Designing a nanobody against a DUF2283 domain-containing protein

The target, a DUF2283 domain-containing protein from a Solirubrobacterales bacterium: MSVTVADIEFAQHHYDDRGDVLYLSVDGYDGHAPSPHADATPEGHGIEWDDKWRVIAMTLVNFKWLIERDGELRITWPDGHVTRDEPFRVLAAAA

The starting nanobody, numbered sequentially along its chain: QVQLQESGGGLVQAGGSLRLSCAASGNIPSFIASGWYRQAPGKEREFVAAINWSGNANYADSVKGRFTISRDNAKNTVYLQMNSLKPEDTAVYYCASNQDQYWGQGTQVTVSS

Every structure and every effect on binding described here was computed rather than measured.

Mutant 1. Carrying Ser30→Leu + Asn56→Gly, the binder was predicted to bind about as readily as before. In CDR1, leucine replaced a hydrogen bond to target Asp79 with simple packing, and in CDR2, glycine gave up most of the contact with target Trp53. Either both old contacts were dispensable or the edits offset each other. The starting nanobody remained the parent sequence.

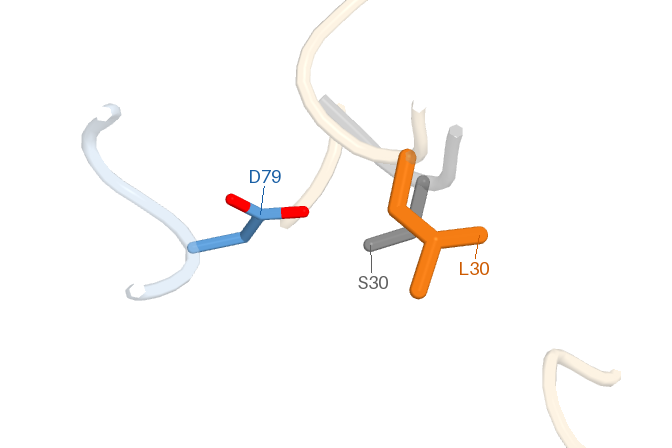
Ser30→Leu beside target Asp79, with the old side chain in gray, the new one in orange and the target in blue. These views use one predicted model apiece and draw its polar contacts as dashes; the text follows the consensus of the predictions, so the two can differ.

Mutant 2. Ser30→Gly + Ala50→Tyr + Asp100→Asn was evaluated, and the prediction was strongly unfavorable. The model could not place this binder reliably. In the parent sequence, Ser30 hydrogen-bonded to target Asp79, Ala50 lay against target Lys52, and Asp100 formed a salt bridge with target Arg54. Crowding by tyrosine or the loss of either polar interaction could have been responsible.

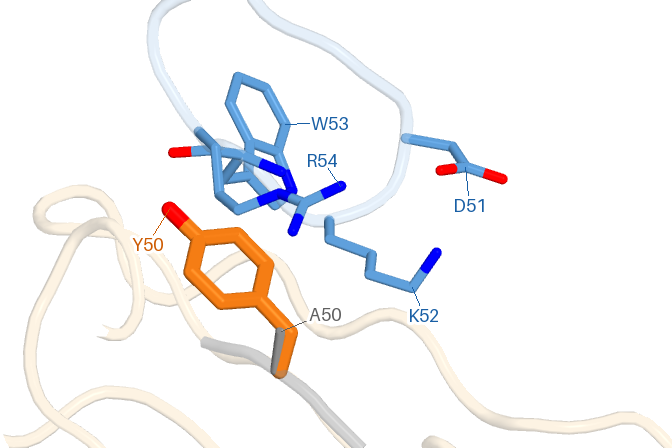
Ala50→Tyr, laid onto the parent's pose, with target Asp51, Lys52, Trp53 and Arg54.

Mutant 3. For Gln99→Asn + Gln101→Lys, predicted affinity improved on the parent sequence. In CDR3, the shorter Asn99 still touched target Ile8, Arg54 and Val55 and kept the hydrogen bond to the Val55 backbone. Gln101 had only grazed target Asp7, whereas the positive lysine formed a salt bridge with it, and binder Tyr102 now packed there too. Charge pairing was a plausible cause, though neither edit was tested alone. Both were carried forward.

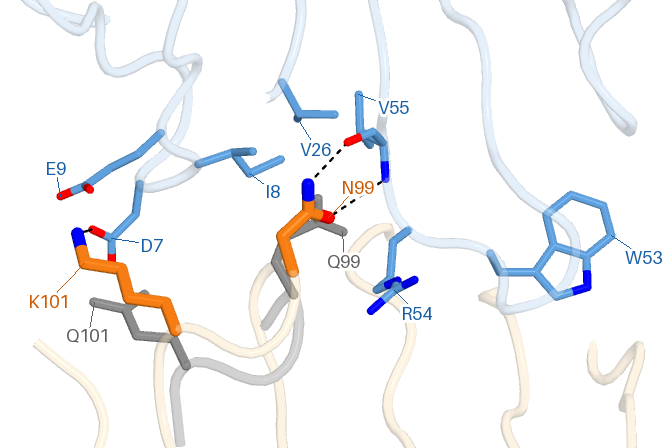
Gln99→Asn + Gln101→Lys among target Asp7, Ile8, Glu9, Arg54 and Val55.

Mutant 4. With Ala50→Arg + Tyr102→Arg, modelled binding came out far weaker than for the parent sequence. No dependable complex emerged, leaving only the old contacts as a guide. Arg50 would have put a long, positive side chain beside target Lys52, inviting crowding and repulsion. Arg102 removed a tyrosine that had both rested on target Asp7 and hydrogen-bonded to it.

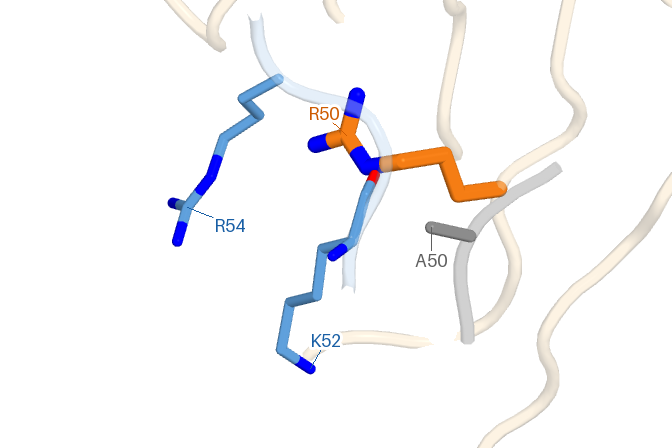
Ala50→Arg near target Lys52 and Arg54.

Mutant 5. Ile32→Ser + Asn99→Met + Lys101→Thr greatly weakened predicted binding. The binder's position on the target became uncertain. Ile32 had only brushed target Ala6, but the other two residues had been more engaged. Methionine lacked the amide suited to bonding with the backbone of target Val55, and threonine had no charge to pair with target Asp7, so either loss may have mattered.

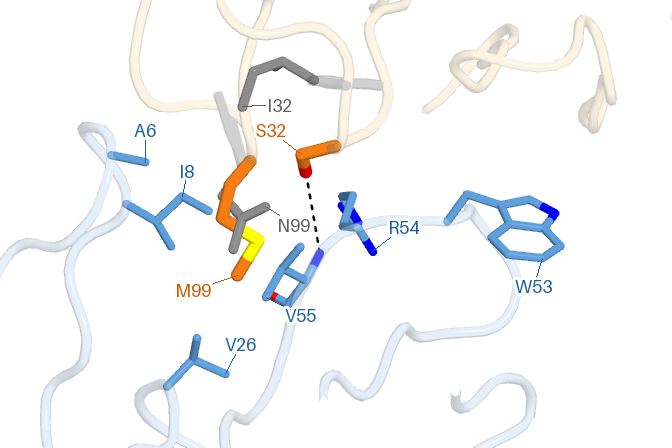
Asn99→Met + Ile32→Ser with target Ala6, Ile8, Arg54 and Val55.

Mutant 6. Next came Ser30→Arg + Ala50→Val, which hurt predicted binding. Although opposite in charge to target Asp79, Arg30 hardly touched it, and the serine's hydrogen bond was gone. Val50 sat against target Lys52 as alanine had, while binder Asn98 gained a hydrogen bond to target Asp7. A nearby opposite charge thus did not guarantee a salt bridge, though the extra bulk of valine may also have contributed to the decline.

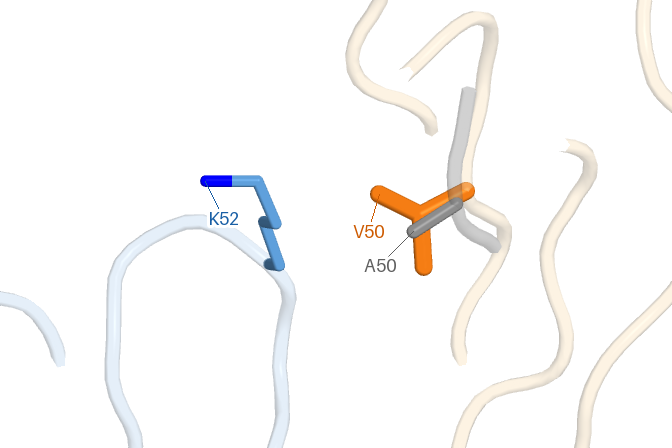
Ala50→Val beside target Lys52.

Mutant 7. Given Trp53→Phe + Asn98→Ser, the binder was expected to bind less readily. Its own Trp53, in CDR2, had spanned target Trp49, Trp53 and Pro78. The smaller phenylalanine met target Pro78 and Asp79 but lost both tryptophans. Binder position 98 made only marginal contact before and after, so reduced aromatic packing seemed the likelier explanation.

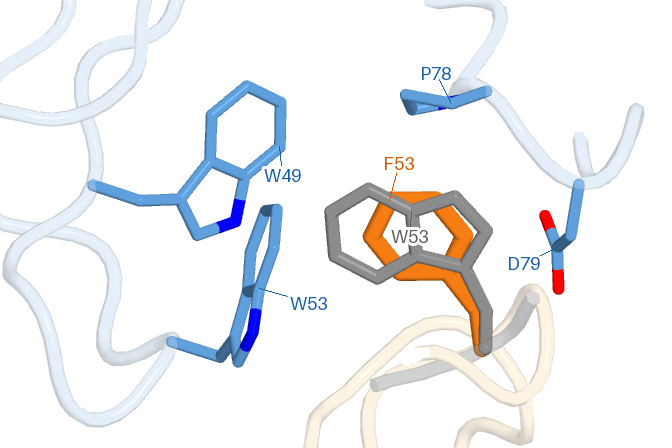
Binder Trp53→Phe with target Trp49, Trp53, Pro78 and Asp79.

Mutant 8. Ile32→Leu + Asn58→Ser + Asn98→Thr was assessed, and the computed verdict was favorable. Leu32 reached target Ile8, where isoleucine had merely skimmed target Ala6. Ser58 preserved the hydrogen bond to the backbone of target Asp51. Thr98 settled against target Asp7, and binder Lys101 gained a hydrogen bond to that residue's backbone. Together these suggested a closer fit around target Asp7 and Ile8, and all three edits entered the parent sequence.

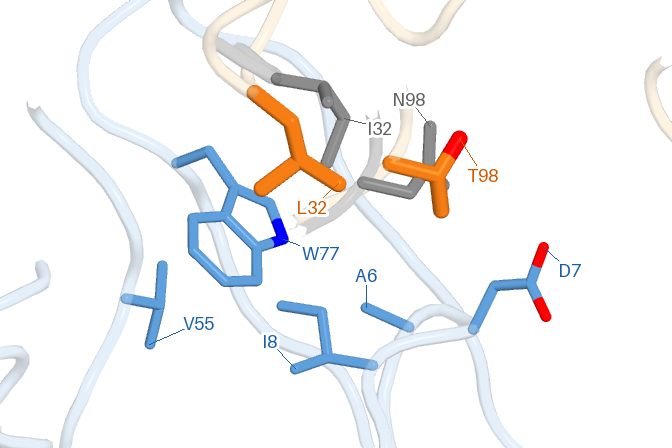
Ile32→Leu + Asn98→Thr with target Ala6, Asp7, Ile8, Val55 and Trp77.

Mutant 9. For Leu32→Ile + Asn99→Ser + Lys101→Gln, predicted affinity fell far below that of the parent sequence. The binder shifted, moving residue 32 from target Ile8 to target Trp49, Trp77, Pro78 and Asp79. Ser99 lost the backbone bond to target Val55, and neutral Gln101 gave up salt bridges to target Asp7 and Glu9. Binder Ser30 and Phe31 also lost their hydrogen bonds to target Asp79. New contacts from binder Gln1 and Asn27 to target Asp7 apparently did not compensate.

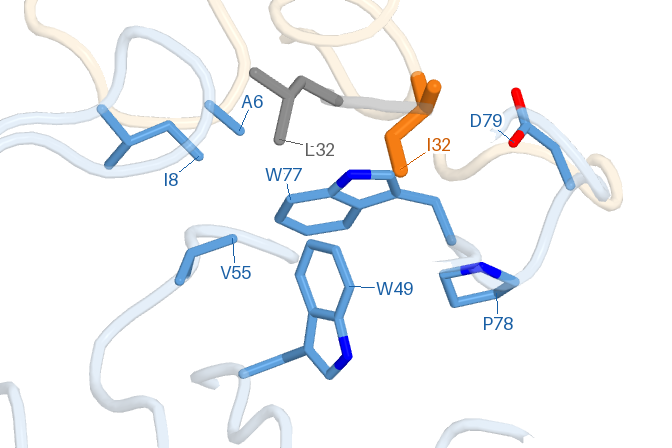
Leu32→Ile with target Ile8, Trp49, Trp77, Pro78 and Asp79.

Mutant 10. With Pro29→Ser + Asp100→Glu, computed binding was about equal to that of the parent sequence. Ser29 touched target His81, whereas proline had made no lasting contact, and Glu100 kept the salt bridge to target Arg54 while adding packing. The binder also moved, trading the CDR1 hydrogen bonds to target Asp79 for other contacts, including one from Ser30 to target Asp7. Gains and losses may have cancelled, and neither edit was kept.

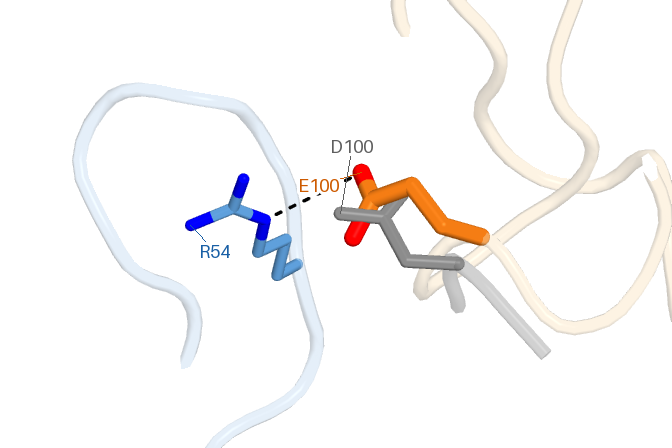
Asp100→Glu beside target Arg54.

Mutant 11. Leu32→Asn + Lys101→Thr weakened modelled binding. The polar Asn32 left target Ile8 and came only faintly into contact with target Asp79. Thr101 retained the hydrogen bond to the backbone of target Asp7, but not the salt bridges to Asp7 and Glu9. The cost probably lay in lost hydrophobic packing, lost charge pairing or both.

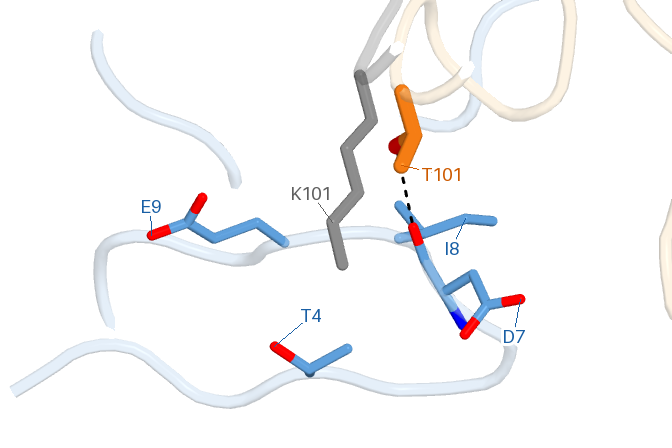
Lys101→Thr with target Thr4, Asp7, Ile8 and Glu9.

Mutant 12. The next pair was Asn56→Gln + Asn99→Thr, and it hurt predicted binding badly. Gln56 made fuller contact with target Trp53, but Thr99 lost the packing on target Ile8, Arg54 and Val55, along with the backbone hydrogen bond. Binder Thr98 and Lys101 each lost a contact with target Asp7 as well. A short, branched side chain at 99 may have unsettled this whole stretch of CDR3.

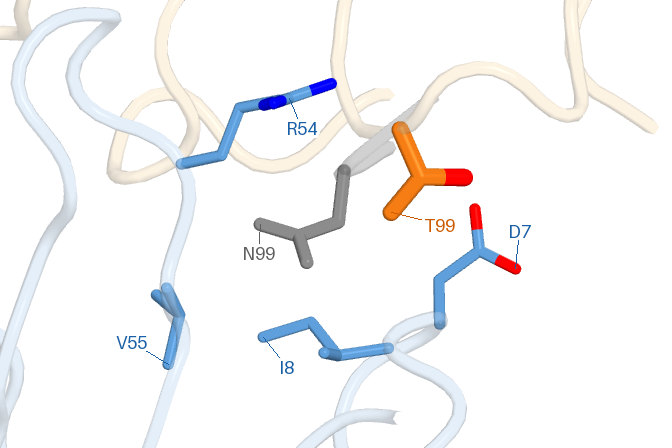
Asn99→Thr with target Asp7, Ile8, Arg54 and Val55.

Mutant 13. Bearing Ser30→Thr + Asn99→Ser, the binder was predicted to bind less readily. Both hydrogen bonds survived, from Thr30 to target Asp79 and from Ser99 to the backbone of target Val55, and binder Phe31 and Ser58 even gained contacts. Serine, however, no longer packed against target Ile8, Arg54 and Val55. This suggested that position 99 needed to fill its site as well as bond to it.

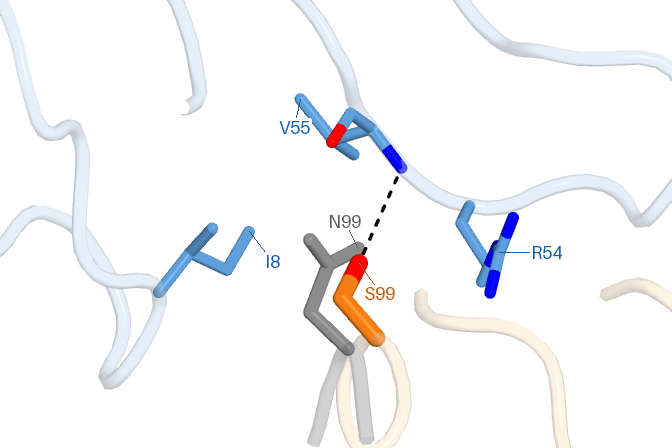
Asn99→Ser with target Ile8, Arg54 and Val55.

Mutant 14. Asn99→Gln + Asp100→Glu was examined, and the predicted effect was unfavorable. Both longer side chains kept their partners, including the backbone of target Val55 and the charge of target Arg54. Further along CDR3, however, Lys101 lost its bond to the backbone of target Asp7, and Tyr102 stopped packing on that residue. The added length may have displaced these neighbors even though the chemistry was conserved.

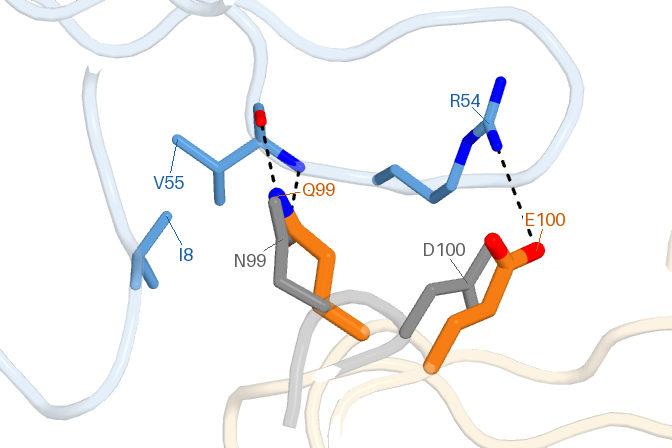
Asn99→Gln + Asp100→Glu with target Ile8, Arg54 and Val55.

Mutant 15. For Ser30→Asp + Leu32→Asp, computed affinity declined steeply from the parent sequence. Asp30 put a negative charge next to target Asp79 in place of a hydrogen bond. Asp32 lost target Ile8 without finding another stable partner, and binder Lys101 lost its bond to the backbone of target Asp7. Repulsion and a charge at a hydrophobic site were both likely penalties.

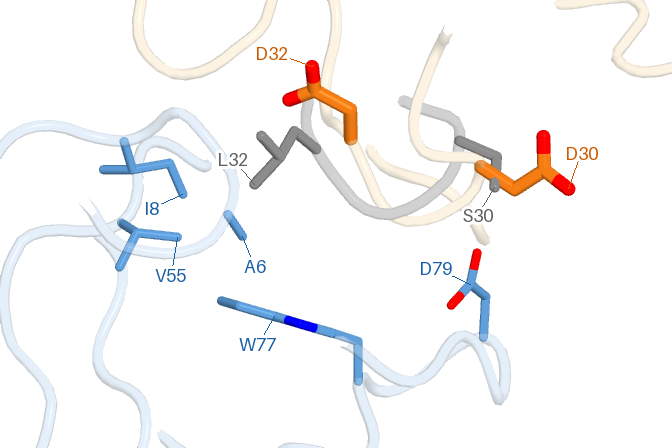
Ser30→Asp + Leu32→Asp with target Ala6, Ile8, Val55, Trp77 and Asp79.

Mutant 16. With Ser58→Asn + Asn99→Gln + Lys101→Arg, predicted binding came out much weaker than for the parent sequence. Positions 58 and 99 kept their contacts. Arg101 held the salt bridge to target Asp7 but lost the one to Glu9, along with lysine's packing and backbone bond, and binder Tyr102 no longer lay against Asp7. Positive charge alone seemed insufficient, although Gln99 had accompanied some of the same losses in mutant 14.

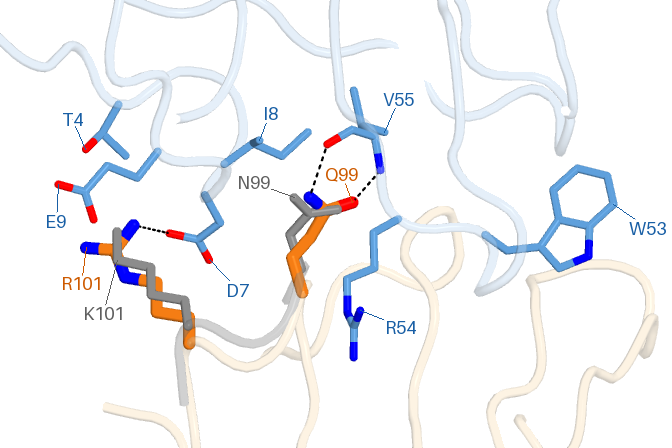
Asn99→Gln + Lys101→Arg with target Asp7, Ile8, Glu9, Arg54 and Val55.

Mutant 17. Asn52→Phe + Ser58→Arg + Thr98→Lys sharply weakened predicted binding. The model settled on no convincing arrangement of the two chains. In the parent sequence, Asn52 had met target Trp53, Ser58 the backbone of target Asp51, and Thr98 target Asp7. All three replacements were larger, so crowding was plausible, and Arg58 may also have been repelled by target Lys52.

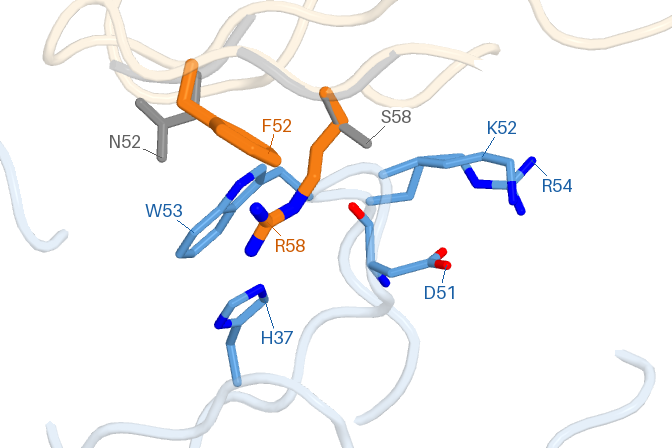
Ser58→Arg + Asn52→Phe, laid onto the parent's pose, with target His37, Asp51, Lys52, Trp53 and Arg54.

Mutant 18. Then came Ser58→Tyr + Tyr102→Leu, which hurt modelled binding severely. The complex was too uncertain for new contacts to be read. Tyrosine may have been too large for the spot by target Asp51, where serine and asparagine had both fitted. Leu102 lacked the ring and hydroxyl with which tyrosine could engage target Asp7.

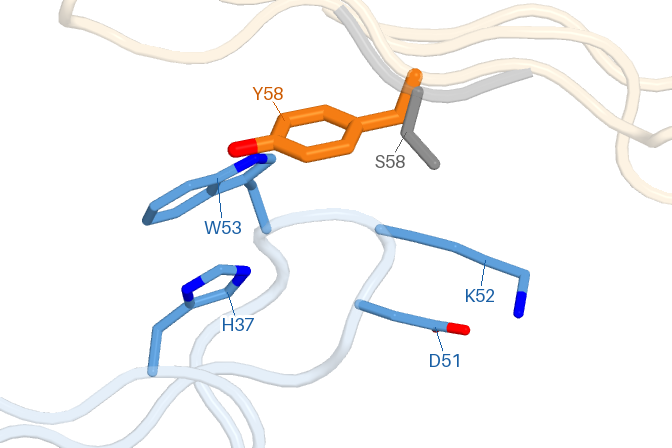
Ser58→Tyr, laid onto the parent's pose, with target His37, Asp51, Lys52 and Trp53.

The best design overall was mutant 8, which differed from the start by Ile32→Leu + Asn58→Ser + Asn98→Thr + Gln99→Asn + Gln101→Lys. It was predicted to bind far better than the starting nanobody, with moderate confidence in the modelled interface.

Its sequence: QVQLQESGGGLVQAGGSLRLSCAASGNIPSFLASGWYRQAPGKEREFVAAINWSGNASYADSVKGRFTISRDNAKNTVYLQMNSLKPEDTAVYYCASTNDKYWGQGTQVTVSS

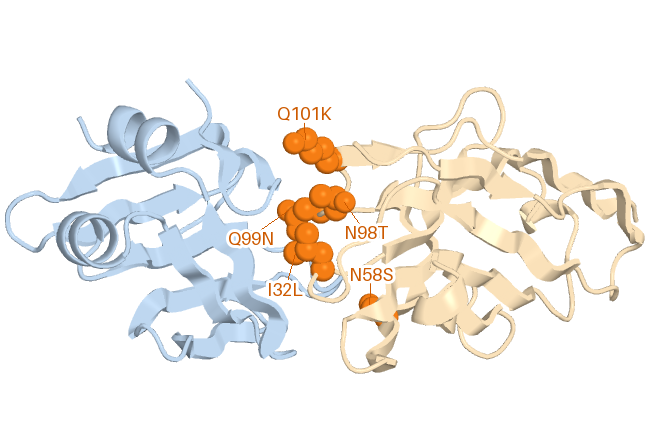
The whole final complex, with the target in pale blue, the binder in pale orange and the side chains that differ from the start as orange spheres.

The predictions favored a CDR3 that matched the target in both charge and side-chain length. Asn99 fitted among target Ile8, Arg54 and Val55 and bonded to the backbone there. An acidic residue at 100 paired with target Arg54, Lys101 bridged target Asp7 and Glu9, and Thr98 and Tyr102 added contacts with Asp7.

In CDR1, the favored design placed hydrophobic Leu32 on target Ile8 and aromatic Phe31, which was never varied, on target Ala6, Trp77, His81 and Thr83. An uncharged residue at 30 suited target Asp79. In CDR2, the binder's large Trp53 covered target Trp49, Trp53 and Pro78, while compact residues at 50, 52 and 58, together with framework Phe47, lined the target loop from Asp51 to Trp53.

The predictions disfavored mutants with bulky residues at binder positions 50, 52 or 58, a charge at 30, a polar residue at 32 or a smaller ring at 53, as well as those that replaced Asn99, Lys101 or Tyr102. Because every mutant combined several edits, each of these preferences remained an inference.